Biochemist: The target is a cupin type-2 domain-containing protein, with this sequence: MSQFEKRFVHDEDLTWETVGEGLRRKIMSYDNNVMMVKVAFEKGAIGSLHSHYHTQISYVESGAFEITIEGKTEVLKQGDTYYIPPHIVHGAVALEAGVLVDVFAPFREDFV

The starting binder is: DELEEAQDLVSEVLELADMGTRGALEEAYRIVQYLYRNVKPVDVSRRVLPRHFPHMLKQLERAIARQ

Folding the sequences together gives this model.
Amino acid sequence: MSQFEKRFVHDEDLTWETVGEGLRRKIMSYDNNVMMVKVAFEKGAIGSLHSHYHTQISYVESGAFEITIEGKTEVLKQGDTYYIPPHIVHGAVALEAGVLVDVFAPFREDFV
Amino acid sequence: DELEEAQDLVSEVLELADMGTRGALEEAYRIVQYLYRNVKPVDVSRRVLPRHFPHMLKQLERAIARQ
Repeated sequence: MSQFEKRFVHDEDLTWETVGEGLRRKIMSYDNNVMMVKVAFEKGAIGSLHSHYHTQISYVESGAFEITIEGKTEVLKQGDTYYIPPHIVHGAVALEAGVLVDVFAPFREDFV
Repeated sequence: DELEEAQDLVSEVLELADMGTRGALEEAYRIVQYLYRNVKPVDVSRRVLPRHFPHMLKQLERAIARQ
């Protein structure tokens, strides 16, 4: 079932996709302008340093993370957020098992 | 400063990895090795940044093997 323009999304109806070692992703909904995904990390899992042209705002749904943005790192925990401008190198290390909610503008065409 | 220099090199590694040729991947690998030897854990940022380097080396090794 496509998540494109989905109005109501029930988390339990969706399945995780493995996207790396200790990393799973779930696309919640999107249109051409915006996308929300969840990324589940096992403890110690690494979200690779990378960049993309999409603006990103991320929210820590659970757990605690060392978030690196342009080489600078801060520890963020449940309820905290961070902002990634276009093309800015960023990555994550999970201090405990947890979930990041990532919002992209525009949508990540490479995920679909 | 040393953190800014390390970040500049990380950006170069990512550009080389995007090129994806064997030569670019091998150069990216050498840069990550250099970073791993030289970034010292003197604050939170310089403690955490090097935790990415073994992961990056593994990814580059896999990419080189696919060449």

Structural biologist: Every structure and binding effect we discuss is computed rather than measured.

Biochemist: Binder E27 has no steady target contact, while H52 packs on the target's I46, L49, G91 and V93. Is E27R with H52Q predicted to be neutral?

Structural biologist: No, it's strongly detrimental, and no reliable pose emerges. Glutamine probably covers that nonpolar patch less well than a flat histidine ring, though E27R may contribute. The start remains the running best.

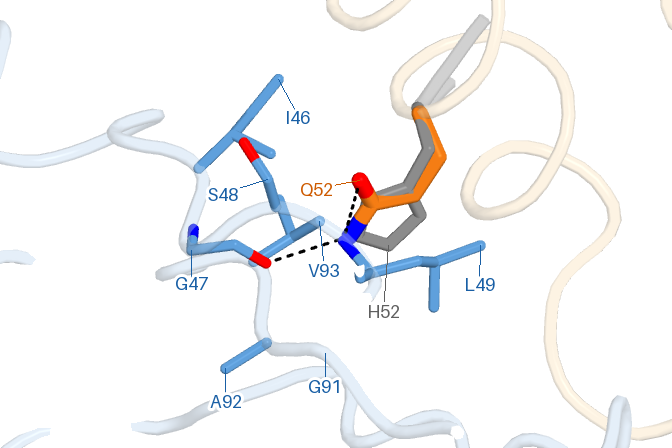
Binder H52Q near target I46, L49, G91 and V93, with the old side chain gray, the new one orange and target residues blue. Dashes in these pictures mark polar contacts in a single prediction; some don't hold up in repeat predictions, and the text doesn't count them.

Biochemist: Now pair H52Q with R37K, at another binder position without steady contact. True or false: this mutant would outperform the running best.

Structural biologist: False, it's predicted to underperform badly, again without a dependable pose. H52Q is common to both mutants, which casts suspicion on losing the ring.

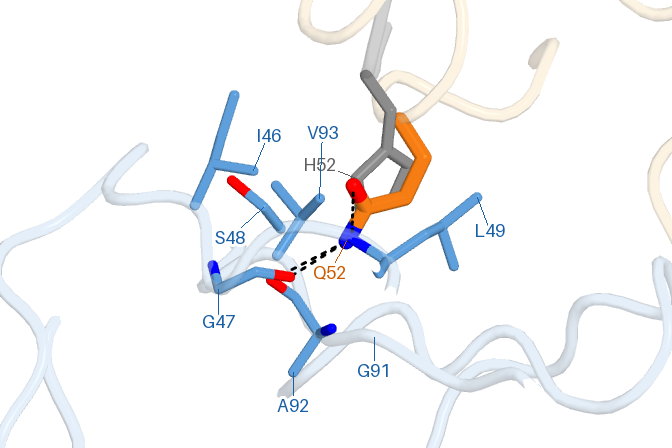
Binder H52Q beside target I46, L49 and V93.

Biochemist: Binder R47 and R51 both form salt bridges with target E66. Would R47Y with R51K make a stronger or weaker binder?

Structural biologist: Much weaker, by prediction, and its placement is uncertain. Tyrosine removes a charge and lysine offers fewer hydrogen bonds than arginine, but their effects can't be separated.

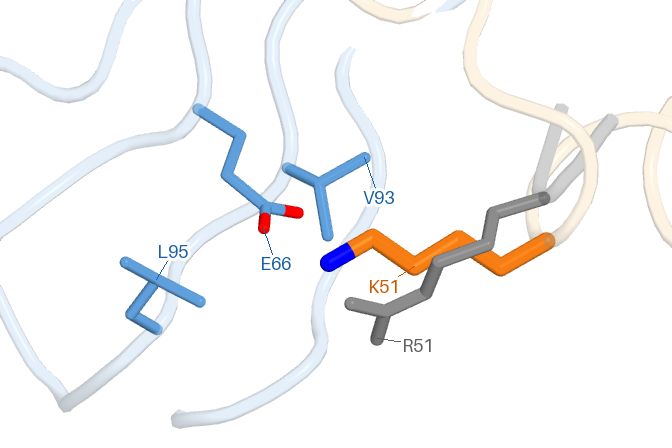
Binder R51K, laid onto the earlier pose, near target E66 and V93.

Biochemist: Binder S45 packs on target K72 and hydrogen-bonds to the backbone of T73. True or false: S45N with R51K changes binding very little.

Structural biologist: False; predicted binding deteriorates sharply, with no trustworthy pose. Asparagine may not fit where serine meets the target strand, though R51K is a repeat suspect.

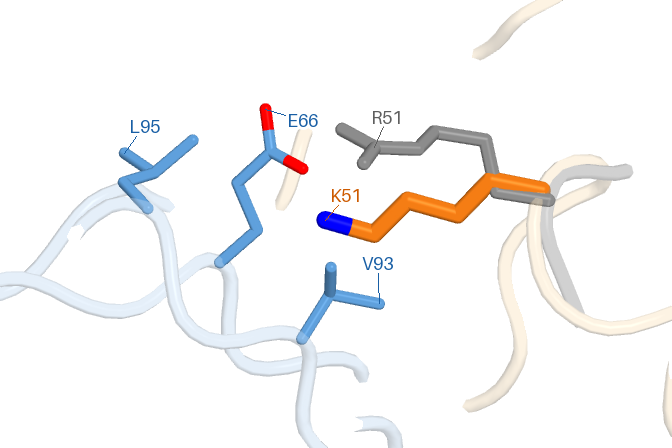
Binder R51K on the earlier pose, beside target E66, V93 and L95.

Biochemist: Binder Q7 touches target E70 and G71, hydrogen-bonding to the latter's backbone, and V48 packs on target E66 and T73. Do Q7H and V48K make a better or worse binder?

Structural biologist: A far worse one, the prediction says, with no settled pose. Lysine might seem to suit E66, but a long, charged side chain could disrupt valine's close packing. Q7H may also matter.

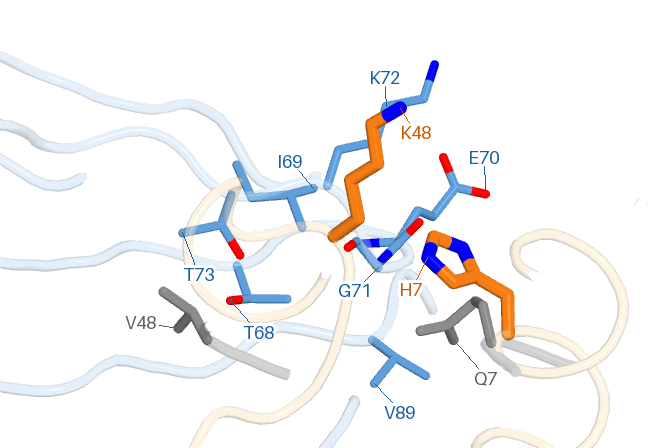
Binder Q7H and V48K, laid onto the earlier pose, near target E70, G71 and T73.

Biochemist: Neither P50 nor E61 of the binder steadily touches the target. Is P50V with E61D neutral?

Structural biologist: No, it's predicted to be highly beneficial, and becomes the running best. The new residues make no steady contact either, but binder K58 gains a salt bridge with target E21, and binder R51 trades its bridge with E66 for packing on target V93. Proline lacks the backbone NH that helices use for hydrogen bonding, so replacing it may let the third helix sit better. That's an inference, since E61D comes with it.

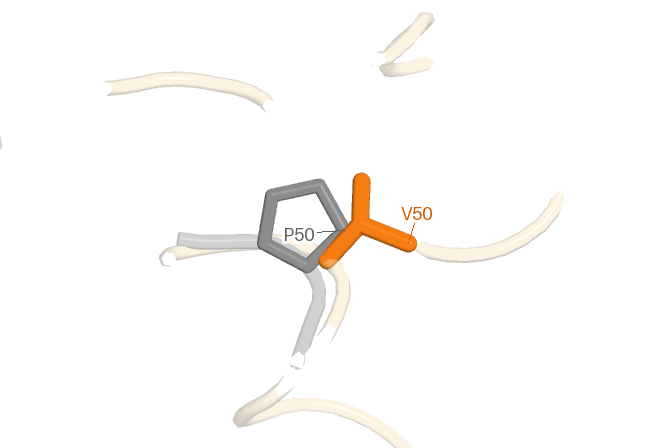
Binder P50V, with no target residue close enough to draw.

Biochemist: From there, take E27R and V42T, both without steady target contact, the second in a binder loop. True or false: they would outperform the running best.

Structural biologist: False, they're expected to fall far behind. Neither gains a steady contact. Binder Q7 shifts its hydrogen bond from target G71 to the E70 backbone and leaves target V89, but that hardly explains so large a loss.

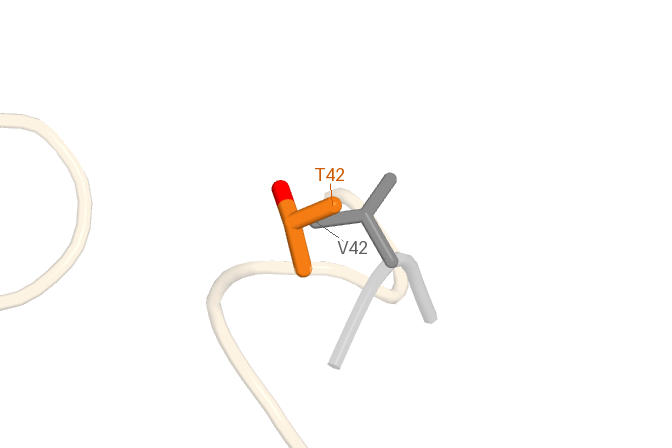
Binder V42T, with the old binder laid onto the new pose and no target residue near enough to draw.

Biochemist: Binder L3 rests on target G71, S45 meets K72 and T73, and the binder's L49 grazes the target's L49, T68 and G71. Stronger or weaker with L3I, S45R and L49Q?

Structural biologist: Far weaker in the prediction, with no convincing pose. Arginine could crowd the strand and repel target K72, although any of the three could be responsible.

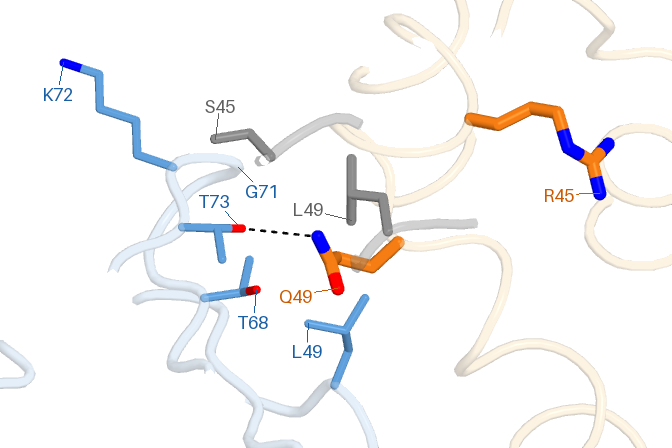
Binder L49Q and S45R near target L49, T68, K72 and T73.

Biochemist: In the running best, R51 hydrogen-bonds to target G44's backbone and packs on V93, while S45 and V48 lie against target T73. True or false: S45L, V48K and R51L change binding very little.

Structural biologist: False; modelled binding deteriorates greatly, and the pose is unresolved. Leucine side chains can't form the hydrogen bonds of serine or arginine, and V48K again puts charge into a packed spot.

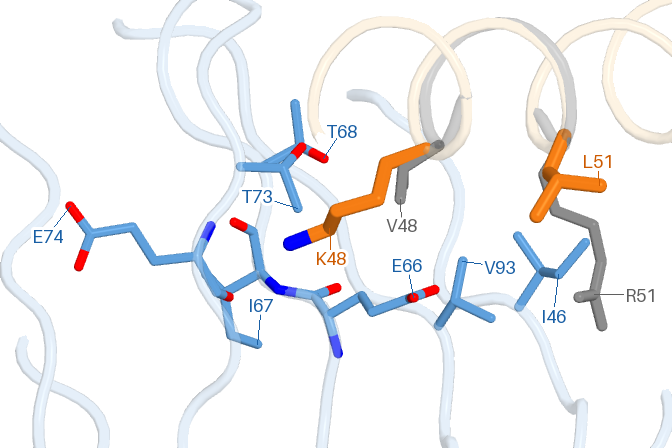
Binder R51L and V48K, laid onto the earlier pose, near target E66, T73 and V93.

Biochemist: Binder L14 packs on target L49, H50 and V89, and V44 on target T73. Better or worse with L14H and V44T?

Structural biologist: Much worse, as computed. Binder T44 still touches T73, but H14 keeps only H50, and Q7 loses its G71 hydrogen bond and V89 contact. Both mutations add polarity, and I suspect histidine covers the greasy L49 and V89 poorly.

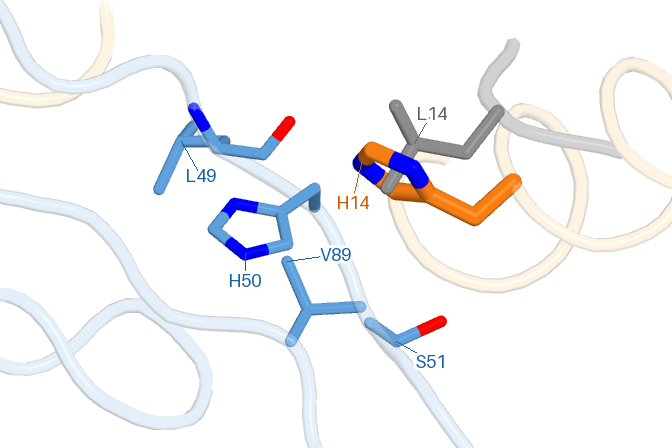
Binder L14H near target L49, H50 and V89.

Biochemist: Binder V44 and S45 sit together against target T73, with S45 also touching K72. Is V44I with S45K neutral?

Structural biologist: No, it's predicted to be very detrimental, leaving no reliable pose. Isoleucine is a modest change, so the likelier cause is lysine, which removes the hydroxyl and brings positive charge toward K72.

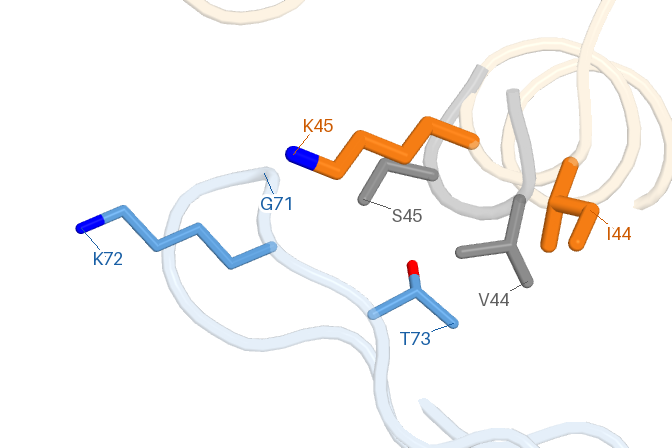
Binder S45K and V44I near target G71, K72 and T73.

Biochemist: Next are L3F, S45I and R51H, whose original residues meet target G71, the K72–T73 strand, and G44 and V93, respectively. True or false: this mutant would beat the running best.

Structural biologist: False, it's predicted to trail far behind and can't be placed with confidence. Isoleucine lacks serine's hydroxyl, and histidine may be too short to reach G44.

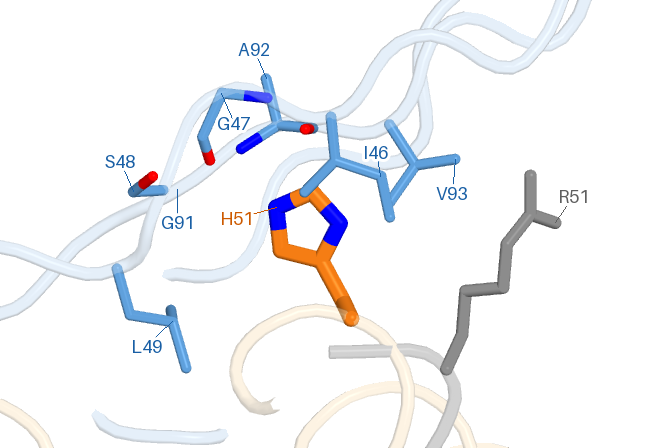
Binder R51H, laid onto the earlier pose, near target I46 and V93.

Biochemist: Binder S45 and V48 contact target T73, and H52 now packs on target L49, G91 and V93. Stronger or weaker with S45Q, V48M and H52T?

Structural biologist: Much weaker, by prediction, without a credible pose. Two compact residues grow while the ring gives way to something smaller, plausibly spoiling the fit along the third helix.

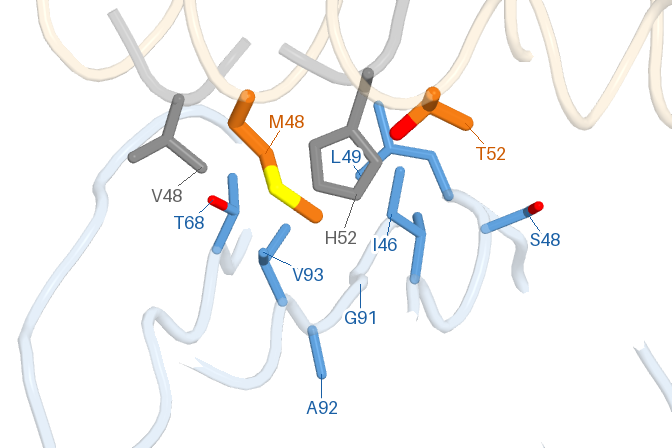
Binder V48M and H52T near target L49, T68, G91 and V93.

Biochemist: Binder L3 touches target G71, binder L49 only brushes the target, and K58 pairs with target E21. True or false: L3F, L49F and K58R change binding very little.

Structural biologist: False; predicted binding deteriorates, though not drastically. Binder F3 keeps G71, F49 packs on target L49 and G71, and H52 picks up target I46. But R58 scarcely reaches E21, and Q7 loses its packing on target E70 and V89. The added packing seems not to offset the other changes.

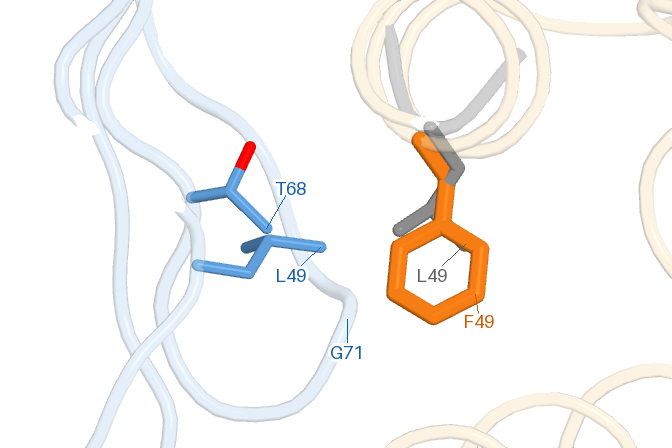
Binder L49F near target L49, T68 and G71.

Biochemist: Binder R47 and K58 form salt bridges with target E66 and E21, respectively. Better or worse with R47Q and K58L?

Structural biologist: Far worse, the model says. Neither replacement keeps a steady contact, and binder R51 slips off target V93. Removing both charges probably weakens attraction to these glutamates, though it doesn't show that each bridge is needed.

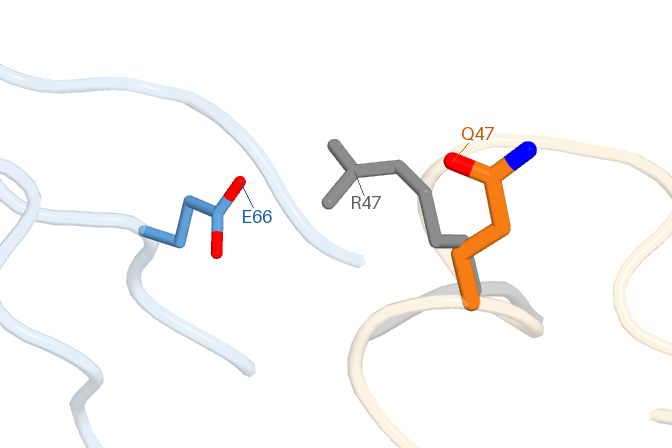
Binder R47Q near target E66.

Biochemist: Binder Q7 contacts target E70, G71 and V89, S45 binds the T73 backbone, and Q59 hydrogen-bonds to target S48. Is the combination of Q7W, S45Y and Q59D neutral?

Structural biologist: No, it's expected to be severely detrimental, and the pose is uncertain. The large rings may not fit, and aspartate may fall short of S48.

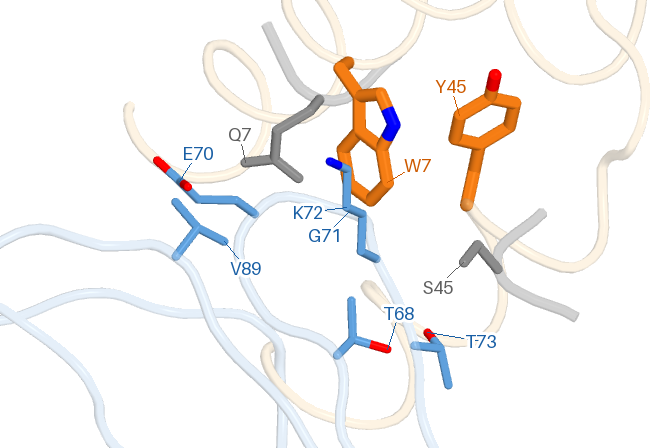
Binder Q7W and S45Y, laid onto the earlier pose, near target E70, G71, K72 and T73.

Biochemist: Binder L14 covers target L49, H50 and V89, and M56 lightly touches target L49. True or false: L14E with M56S would outperform the running best.

Structural biologist: False, it's predicted to do much worse, with no dependable pose. Burying glutamate against nonpolar residues is costly, which fits the L14H result, and serine may remove further hydrophobic support.

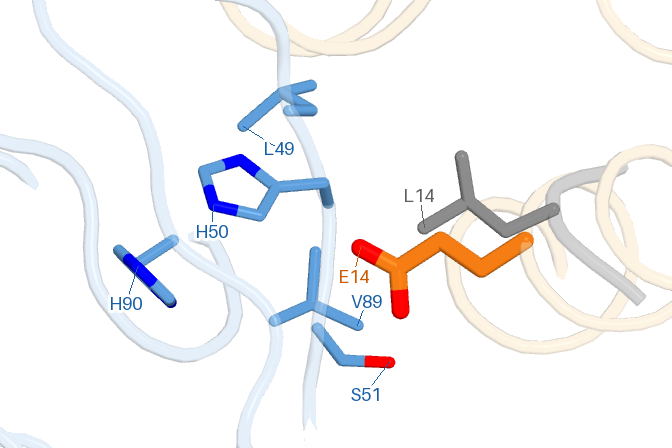
Binder L14E, laid onto the earlier pose, near target L49, H50 and V89.

Biochemist: Binder Q7 meets target E70, G71 and V89, V44 touches T73, and Q59 bonds to S48. Stronger or weaker with Q7V, V44L and Q59E?

Structural biologist: Stronger, by prediction, so this becomes the running best. Binder V7 packs on E70, L44 on T73, and E59 keeps the S48 hydrogen bond, while V10 gains packing on target L49. The G71 hydrogen bond and binder R47's bridge to E66 both disappear, so neither looks essential. Better nonpolar packing may explain the gain, but no single mutation can take credit.

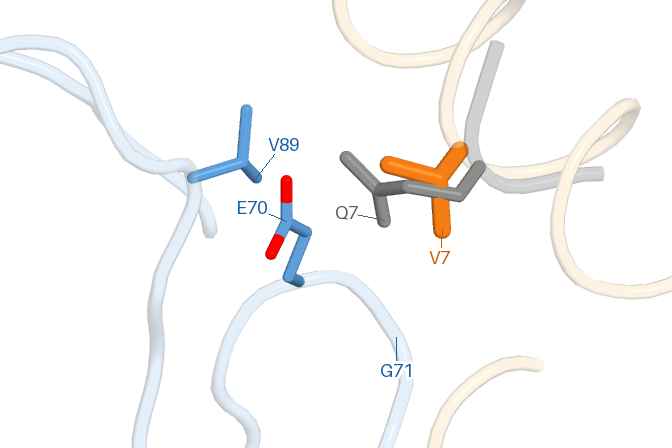
Binder Q7V near target E70, G71 and V89.

Biochemist: Which design is best overall?

Structural biologist: That last one, carrying Q7V, V44L, P50V, Q59E and E61D. Its interface is confidently modelled, and it's predicted to bind far better than the start. Its sequence is: DELEEAVDLVSEVLELADMGTRGALEEAYRIVQYLYRNVKPVDLSRRVLVRHFPHMLKELDRAIARQ

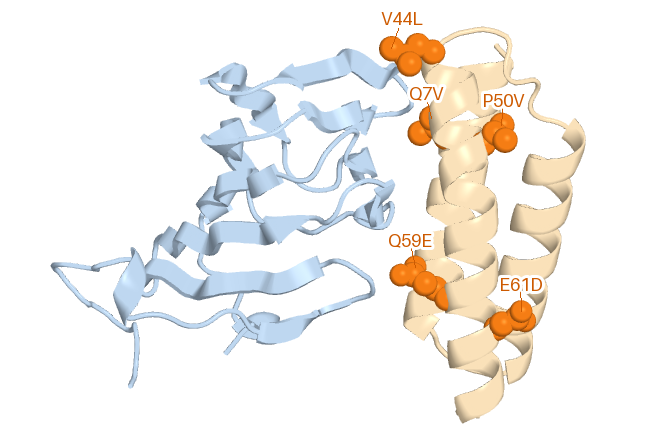
The final complex, with the target pale blue, the binder pale orange and side chains that differ from the start as orange spheres.

Biochemist: What does this target want from a binder?

Structural biologist: The predictions favor nonpolar side chains along the first helix: L3 on target G71, V7 on E70, and V10 and L14 over the patch around target L49. On the third helix, they favor L44 and a compact V48 against target T73, a small hydrogen-bonding S45 at its backbone, and the H52 ring over target L49, G91 and V93. Polar contacts complete the site: binder R51 reaches the G44 backbone, H55 and E59 hydrogen-bond to target S48, and K58 pairs with target E21.

They disfavor larger residues at binder positions 45 and 48, polar ones at 14, replacing R51 or H52, and removing the charges at 47 and 58 together. Proline at 50 also seems best avoided. Since every mutant combines mutations, each of these preferences remains an inference.